Designing an antibody against a bacterial luciferase-like domain

The target is a bacterial luciferase-like domain-containing protein, possibly just one domain of it. The site is mostly helical and rich in glutamates, with a few arginines and nonpolar side chains among them.

Target sequence: MFYYLTEDRRQAEELLVEVVSPTLGRSVELLRERLLIGTPAECAEKLTRLQAAGVQRVFLWPVEDETSQLVRFHEQVLPQLPS

Starting antibody Fv: VH: EVQLQESGPSLVKPSQTLSLTCSVTGDSVTRDVWSWIRKFPGNKLEYMGYIALNGNTYYHPSLKSRISITRDTSKNQYYLQLNSVTTEDTATYYCASRRYYVWGAGTTVTVSS VL: DIVLTQSPATLSVTPGDSVSLSCRASQSISSYLHWYQQKSHESPRLLIKYADDRASGIPSRFSGSGSGTDFTLSINSVETEDFGMYFCQQAGDLPSTFGGGTKLEIK

The two are predicted to dock like this:
């Protein structure tokens, strides 16, 4: 699953439209629902819902800024997850 | 800053293949969705297609049988190939970045006997 | 293909005038509409992205509005460097398409 953490909702939408949708060949609407692109809190909420639905593993790939995104995920998303 | 520059022939004969190069500086050719766009005489613009981060391509349906977009990561370039050209392919050709909204200066290609 | 219709084709104005340029889509494109300026012998320059988000370095006299099918670029107090071609682009559907342009010229 691709991810990108940002507090800027316009940046998140721009990334979906200009980069992720063309790259994956899928609609922005589908990707907005399925991908972890947004604030750390939004991404944590999606991961919590996946866990509640029985998903046990998710593979994560940063869309860009690999090092900073990995640090942000570790510092800002993981602490918000149950257990 | 990202910069793009088109290069290639300015004159191509009908039925030949038009080949253009876009040289990219300021970012990797693997980190964006890179487009080819052309402007016809009379100022009409046509989005020709793109090559994306993973190498996936999109081609305008009207061009799909004769267009190819490729890249060379070692040279940081991407390419347009348009087969079987006619005078209707006379246009100014631009390369462009989707992430940065930056266009090259354009290269004018005339298709003529 | 989504058709973008720009009007008027030409605007003749005096510096200091305020103007509005229209771009209308044949079907909804949400807010996935960009505005570009192109002067003679230059690359297109992004002015507004996503209907209303002014690009970095673009003067505040430029603004955009609209969603769905009806979009407007406004130039408040036109300056002499603003004369040239303006076109819209939709990025919400493939193939991406462009309007026919509006020429802003000095009266």
């Amino acid at each position: 699953m691709f991810y990108y953490l940002t507090e800027d909702r316009r940046q998140a939408e721009e990334l979906l439209v200009e980069v992720v949708s063309p790259t994956l060949g899928r609609s922005v609407e589908l990707l907005r629902e399925r991908l972890l692109i947004g604030t750390p809190a939004e991404c944590a909420e999606k991961l919590t819902r996946l866990q509640a639905a029985g998903v046990q593993r998710v593979f994560l790939w940063p869309v860009e800024d690999e090092t900073s995104q990995l640090v942000r995920f570790h510092e800002q998303v993981l602490p918000q997850l149950p257990s | 800053e990202v910069q793009l520059q088109e290069s290639g022939p300015s004159l191509v004969k009908p039925s030949q293949t038009l080949s253009l190069t876009c040289s990219v500086t300021g970012d990797s050719v693997t980190r964006d969705v890179w487009s080819w766009i052309r402007k016809f005489p009379g100022n009409k613009l046509e989005y020709m297609g793109y090559i994306a981060l993973n190498g996936n391509t999109y081609y305008h349906p009207s061009l799909k049988s004769r267009i190819s977009i490729t890249r060379d990561t070692s040279k940081n370039q991407y390419y347009l190939q348009l087969n079987s050209v006619t005078t209707e392919d006379t246009a100014t050709y631009y390369c462009a970045s989707r992430r940065y909204y930056v266009w090259g200066a354009g290269t004018t290609v005339t298709v003529s006997s | 293909d989504i058709v973008l219709t720009q009007s008027p084709a030409t605007l003749s104005v005096t510096p200091g005038d305020s103007v509005s340029l229209s771009c209308r889509a044949s079907q909804s494109i949400s807010s996935y509409l960009h505005w570009y300026q192109q002067k003679s012998h230059e690359s297109p320059r992004l002015l507004i992205k996503y209907a209303d988000d002014r690009a970095s370095g673009i003067p505040s006299r430029f603004s955009g509005s609209g969603s769905g099918t009806d979009f407007t670029l406004s130039i408040n107090s036109v300056e002499t460097e603003d004369f040239g071609m303006y076109f819209c682009q939709q990025a919400g559907d493939l193939p991406s398409t462009f309007g026919g342009g509006t020429k802003l010229e000095i009266k």

All structures and outcomes here are computed rather than measured. Numbering is sequential along each chain. Antibody residues are marked heavy-chain or light-chain, and unmarked residues belong to the target. Each mutant is made from, and compared with, the best design so far.

What does heavy-chain Y50L/light-chain S30K do? Heavy-chain Tyr50, in CDR-H2, rests on Pro22 and hydrogen-bonds to its backbone, while light-chain Ser30, in CDR-L1, has no stable partner. The modelled interface improves, and both substitutions are kept. Leucine still covers Pro22, and lysine forms a salt bridge with Glu29. That charge pair may outweigh the lost hydrogen bond, though neither change is tested alone.

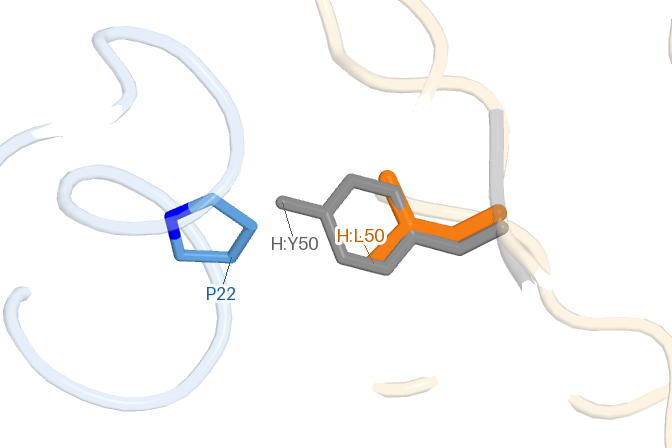
Heavy-chain Y50L beside Pro22, with the old side chain gray, the new one orange and target residues blue. The close-ups each come from a single predicted structure, whose polar contacts are dashed; only those that persist from model to model count as bonds in the text.

How does heavy-chain A52S/light-chain K49D fare? The alanine lies against Thr23, and the lysine, a framework residue, pairs with Glu14. Predicted binding is sharply reduced, and no reliable pose emerges. Aspartate may repel Glu14, or serine may suit the Thr23 contact poorly.

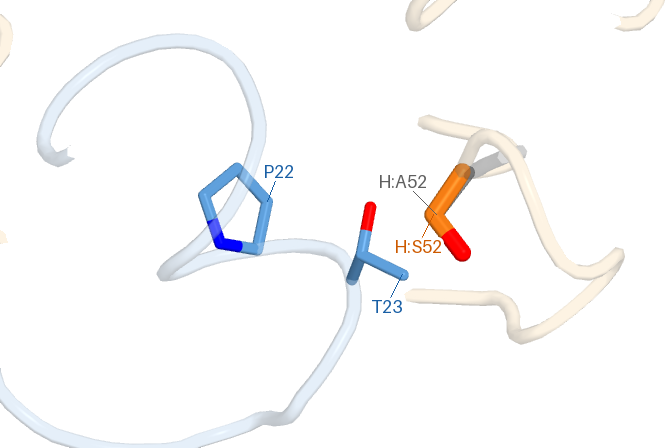
Heavy-chain A52S laid onto the earlier pose, with Pro22 and Thr23.

What about light-chain D53E? This CDR-L2 aspartate forms a salt bridge with Arg10 and sits near the like-charged Glu14. Predicted binding is essentially unchanged, so aspartate stays. Glutamate makes the same bridge, suggesting that either length of acid serves.

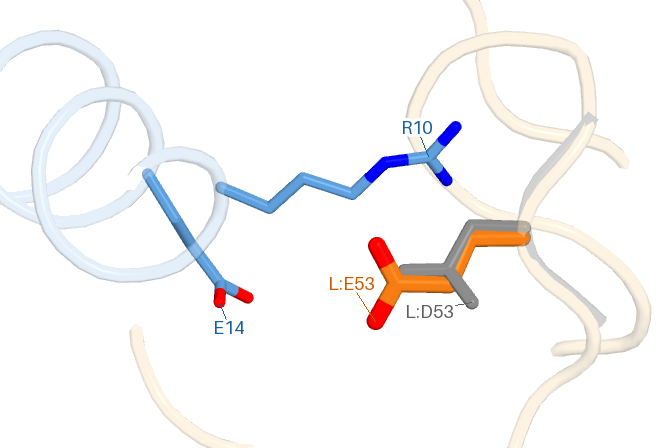
Light-chain D53E with Arg10 and Glu14.

Does heavy-chain D32T matter? The CDR-H1 aspartate only grazes Val19. The substitution is predicted to boost binding and is carried forward. Threonine also just brushes Val19, but heavy-chain Arg98 now meets Pro22, and heavy-chain Arg99 gains Leu15 and a salt bridge to Glu14, while some contacts elsewhere lapse. Removing a negative charge may free these arginines to engage the acidic surface.

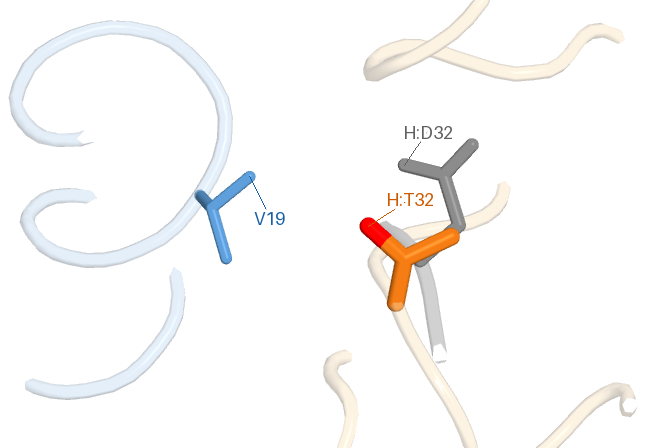
Heavy-chain D32T beside Val19.

What follows from heavy-chain R98M/light-chain D53N? The CDR-H3 arginine pairs with Glu18, hydrogen-bonds to the backbone of Val17 and Glu18, and touches Pro22. The aspartate pairs with Arg10. The modelled interaction gets weaker. Methionine hardly reaches Glu18, and asparagine offers Arg10 a neutral hydrogen bond. Heavy-chain Arg99 switches from Glu14 to Glu18, which apparently cannot make up for the lost charges.

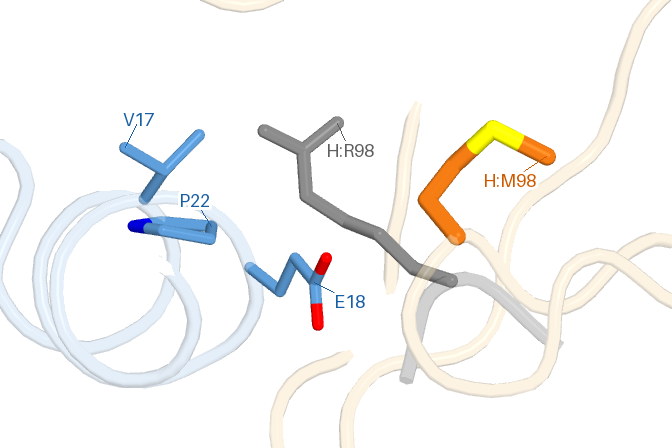
Heavy-chain R98M with Val17, Glu18 and Pro22.

What happens with heavy-chain L53Y? This CDR-H2 leucine nestles against Phe2 and Thr23. The mutant is disfavored by the calculation. Tyrosine keeps both partners and adds Val19, but heavy-chain Asn54 loses Thr23. The contacts explain little, although the rigid ring may displace the loop.

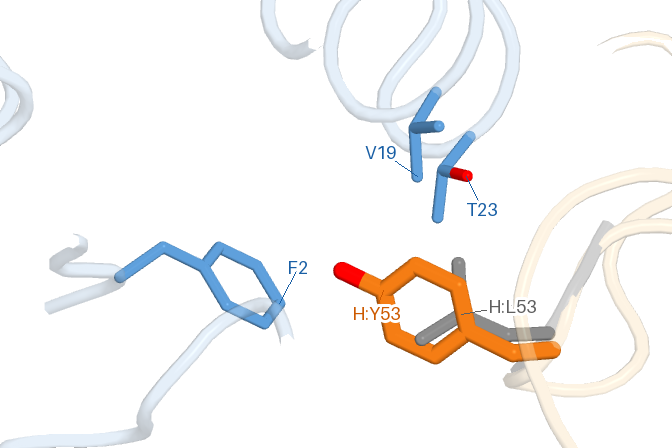
Heavy-chain L53Y with Phe2, Val19 and Thr23.

Where does heavy-chain R99P/light-chain D52S lead? The CDR-H3 arginine bridges Glu14 and Glu64 and lies against Leu15 and Val19, while the CDR-L2 aspartate pairs with Arg10. The modelled interface deteriorates. Proline retains only Val19, and serine finds no lasting partner. Lost charge pairing on either chain is a likely cause, and proline may also constrain the loop.

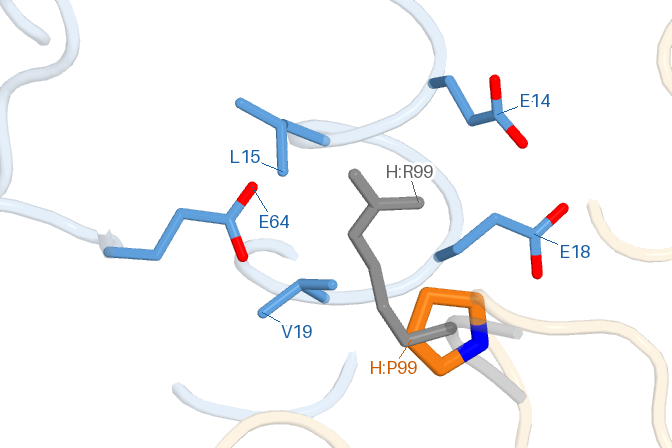
Heavy-chain R99P with Glu14, Leu15, Glu18, Val19 and Glu64.

And heavy-chain L53Q/R99Y? This replaces the leucine on Phe2 and Thr23 along with the arginine linking Glu14 and Glu64. The pair is predicted to diminish binding greatly. Glutamine only skims Phe2, Val19 and Val63. Tyrosine covers Leu15 and Val19 but cannot form salt bridges, although heavy-chain Arg31 picks up Glu64. Looser nonpolar packing and lost charge could both contribute.

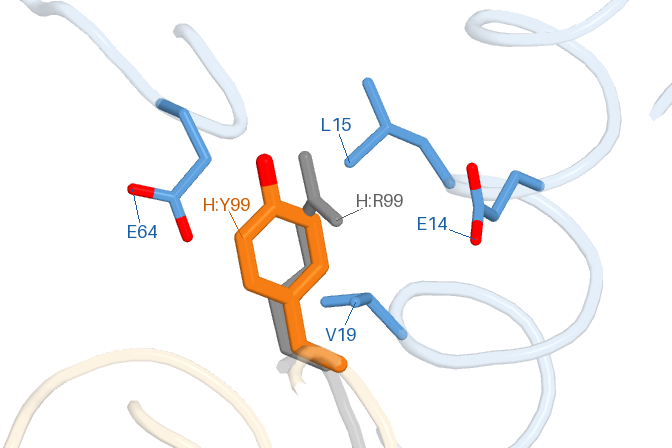
Heavy-chain R99Y with Glu14, Leu15, Val19 and Glu64.

What is the effect of light-chain K49N? The lysine makes a salt bridge with Glu14. Predicted binding stays about level, and lysine is retained. Asparagine scarcely contacts Glu14, so this bridge seems dispensable, perhaps because heavy-chain Arg99 and Tyr101 also engage that glutamate.

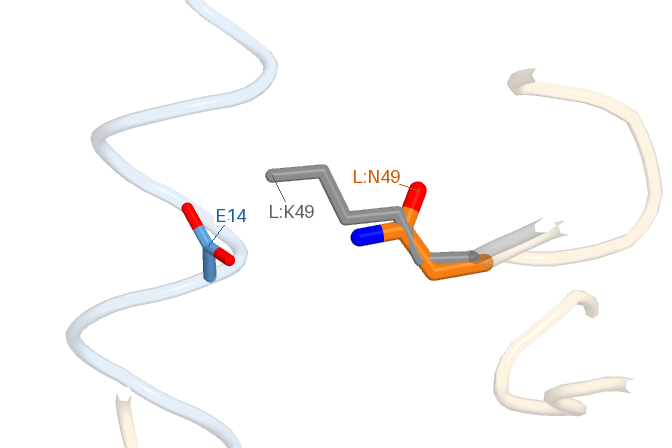
Light-chain K49N beside Glu14.

Does heavy-chain L50I make a difference? The leucine sits on Pro22. The modelled interaction holds steady, and leucine stays. Isoleucine makes the same contact, so the proline ring appears to accept either branching pattern.

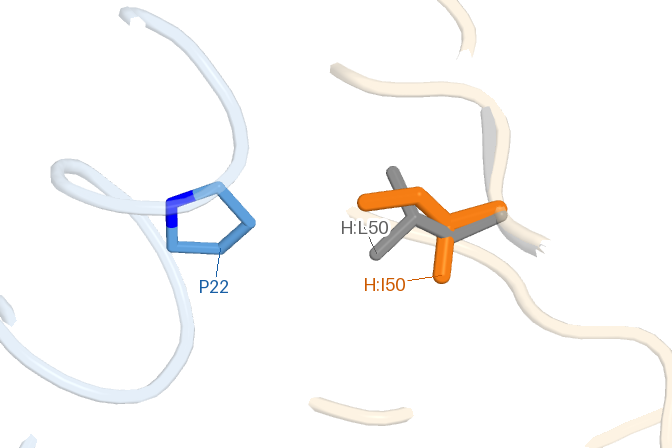
Heavy-chain L50I beside Pro22.

What comes of heavy-chain A52E/light-chain Y32E? The alanine touches Thr23. The CDR-L1 tyrosine lies over Glu13 and Val17, with hydrogen bonds to Glu13 and Arg32. The calculation strongly disfavors this mutant and finds no convincing placement. One glutamate may crowd Thr23, while the other removes an aromatic ring and probably repels Glu13.

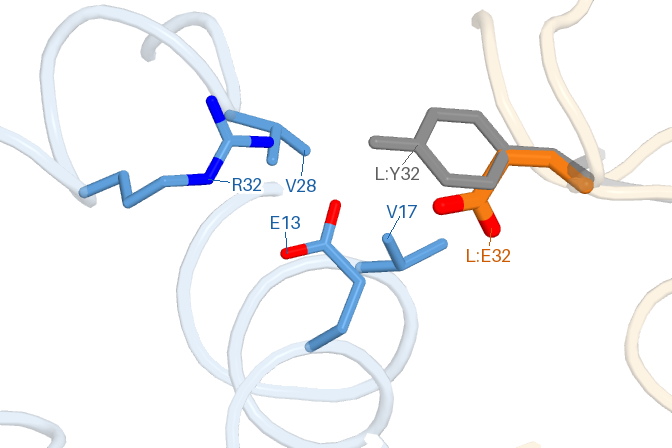
Light-chain Y32E laid onto the earlier pose, with Glu13, Val17, Val28 and Arg32.

How about heavy-chain N54R? This CDR-H2 asparagine leans on Thr23. Predicted binding barely moves, so the substitution is dropped. Arginine also leans on Thr23, and nearby contacts reshuffle. It finds no acidic partner, which may be why the added charge brings no benefit.

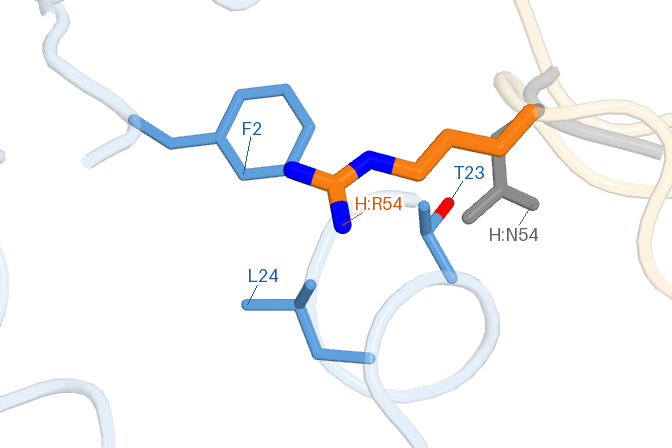
Heavy-chain N54R with Phe2, Thr23 and Leu24.

What does heavy-chain R98P/light-chain Y50K bring? The arginine grips Glu18 and the adjoining backbone. The CDR-L2 tyrosine spreads across Glu14, Val17 and Glu18, hydrogen-bonding to the last. The modelled interface deteriorates severely, leaving no trustworthy pose. Both changes remove partners of Glu18, which suggests that this glutamate is an anchor, though proline could also distort CDR-H3.

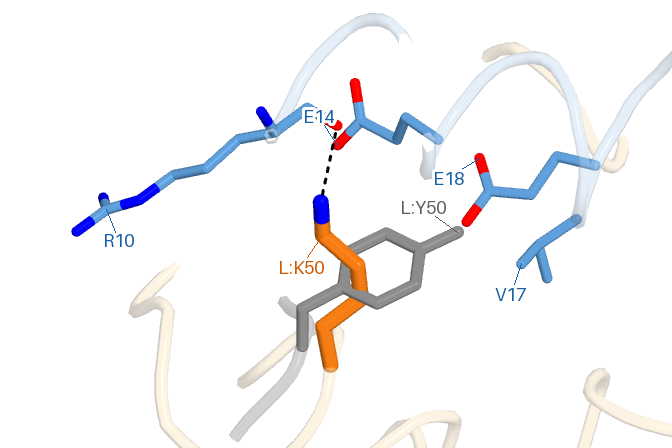
Light-chain Y50K with Arg10, Glu14, Val17 and Glu18.

How does heavy-chain L53M/Y100R compare? The leucine contacts Phe2 and Thr23, while the CDR-H3 tyrosine has no consistent contact. The modelled interaction gets stronger, and this becomes the best design so far. Methionine stays on Phe2, and the new arginine forms a salt bridge with Glu64. Giving an idle position a complementary charge is a plausible reason, but methionine may share the credit.

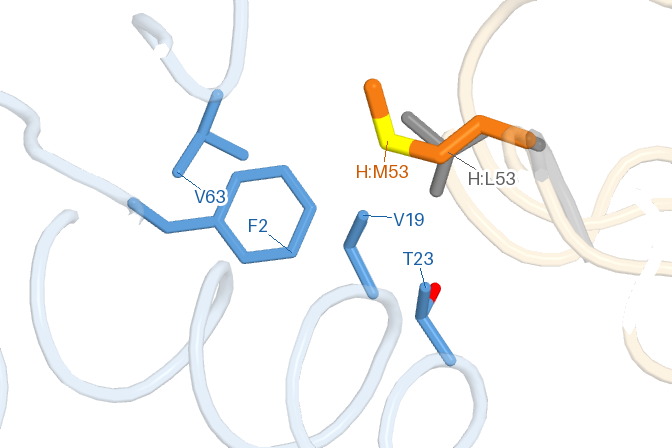
Heavy-chain L53M with Phe2, Val19, Thr23 and Val63.

What happens with heavy-chain Y101I? This CDR-H3 tyrosine lies against Glu14 and Glu18 and hydrogen-bonds to Glu14. Predicted binding is greatly reduced. Isoleucine makes no stable contact, heavy-chain Arg98 loses its bridge to Glu18, and light-chain Lys30 loses Glu29. The ring's reach and hydroxyl probably help seat the wider interface.

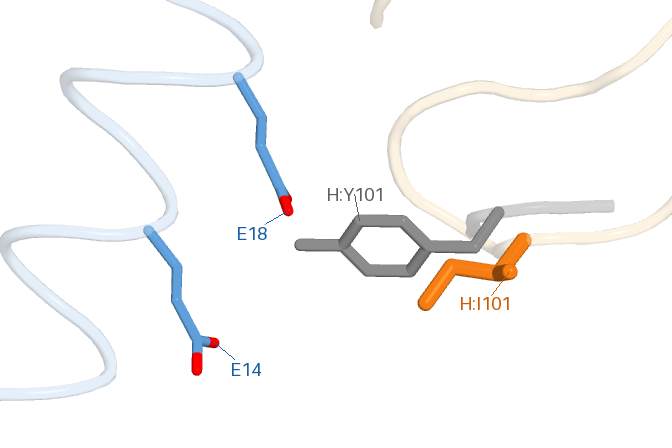
Heavy-chain Y101I with Glu14 and Glu18.

What about light-chain K49A/A91Y? The lysine pairs with Glu14, and the CDR-L3 alanine lightly touches Val17 and Glu18. The combination is predicted to diminish binding. The new alanine loses Glu14. The new tyrosine presses on Val17 and Glu18, but light-chain Tyr50 gives up Val17 and its hydrogen bond to Glu18, and heavy-chain Arg100 loses Glu64. Since the lysine was replaceable earlier, crowding by the ring seems the likelier cause.

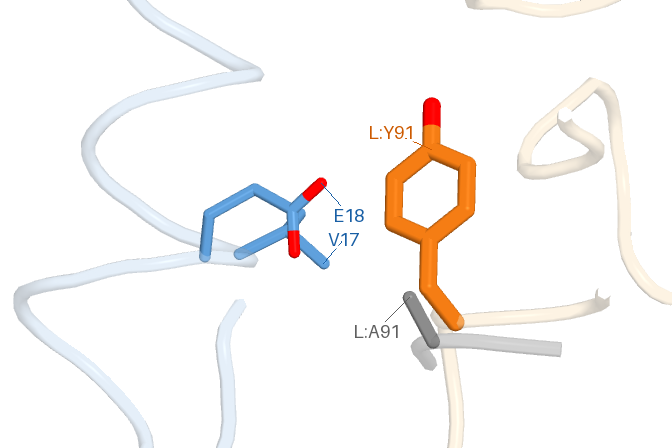
Light-chain A91Y with Val17 and Glu18.

How does heavy-chain R31I/Y101G turn out? The CDR-H1 arginine pairs with Glu66, and the tyrosine covers Glu14 and Glu18. The modelled interaction gets much weaker. Isoleucine merely grazes Glu64, glycine has no steady partner, and heavy-chain Arg98 loses its backbone hydrogen bonds. Losing the tyrosine could be enough, judging by heavy-chain Y101I, so the arginine's share is unclear.

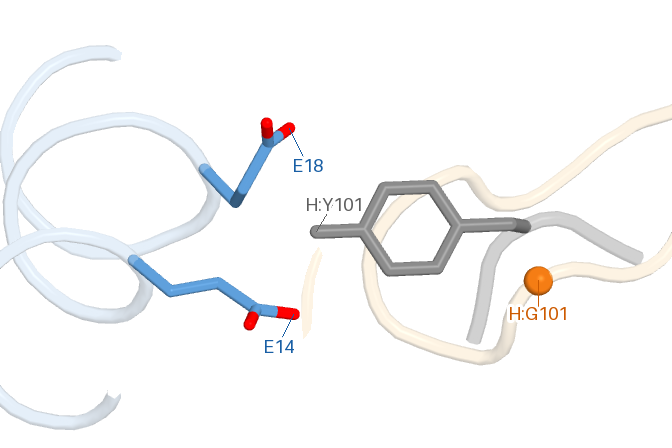
Heavy-chain Y101G with Glu14 and Glu18.

What results from heavy-chain T32D/light-chain A91V? The threonine brushes Val19 and Glu64, and the alanine brushes Val17 and Glu18. The modelled interface deteriorates markedly. Aspartate makes no lasting contact, and valine settles on Val17. Heavy-chain Arg31 loses Glu66, and heavy-chain Met53 loses Phe2. The restored acid was already the poorer choice here, and valine's bulk may add to the cost.

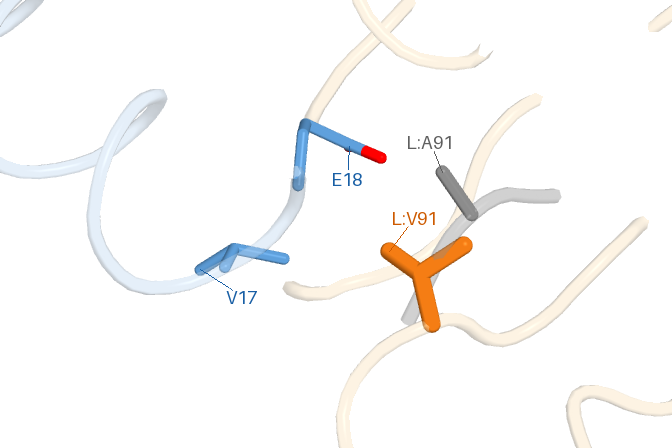
Light-chain A91V with Val17 and Glu18.

The best design overall carries heavy-chain D32T/Y50L/L53M/Y100R and light-chain S30K. Its interface is modelled with confidence, and its predicted binding is much improved over the start.

Final design: VH: EVQLQESGPSLVKPSQTLSLTCSVTGDSVTRTVWSWIRKFPGNKLEYMGLIAMNGNTYYHPSLKSRISITRDTSKNQYYLQLNSVTTEDTATYYCASRRRYVWGAGTTVTVSS VL: DIVLTQSPATLSVTPGDSVSLSCRASQSIKSYLHWYQQKSHESPRLLIKYADDRASGIPSRFSGSGSGTDFTLSINSVETEDFGMYFCQQAGDLPSTFGGGTKLEIK

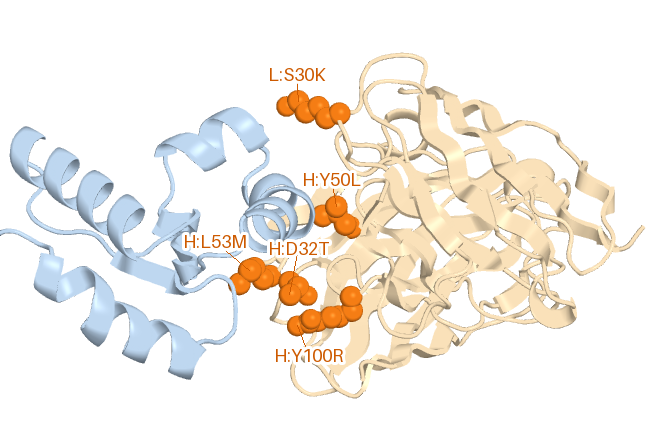
The final complex, with the target pale blue, the binder pale orange and side chains that differ from the start as orange spheres.

For this target, the predictions favor a binder centered on Glu14, Val17 and Glu18. Heavy-chain Tyr101 has the clearest individual support there. Heavy-chain Arg98 and Arg99 and light-chain Tyr32 and Tyr50 also appear important, though each is changed only alongside another residue. Around this core, the favored design places matching charges: heavy-chain Arg100 at Glu64, heavy-chain Arg31 at Glu66, light-chain Lys30 at Glu29, and acids at light-chain 52 and 53 facing Arg10.

The nonpolar patch is modelled best with aliphatic side chains: leucine or isoleucine at heavy-chain 50 for Pro22, and methionine or leucine at heavy-chain 53 for Phe2. Heavy-chain 54 and light-chain 49 allow some variation. The calculations argue against aspartate at heavy-chain 32, tyrosine at heavy-chain 53 and loss of the CDR-H3 charges or heavy-chain Tyr101. On the evidence of paired substitutions, they also discourage new acids facing Glu13 or Glu14 and anything larger than alanine at heavy-chain 52 or light-chain 91.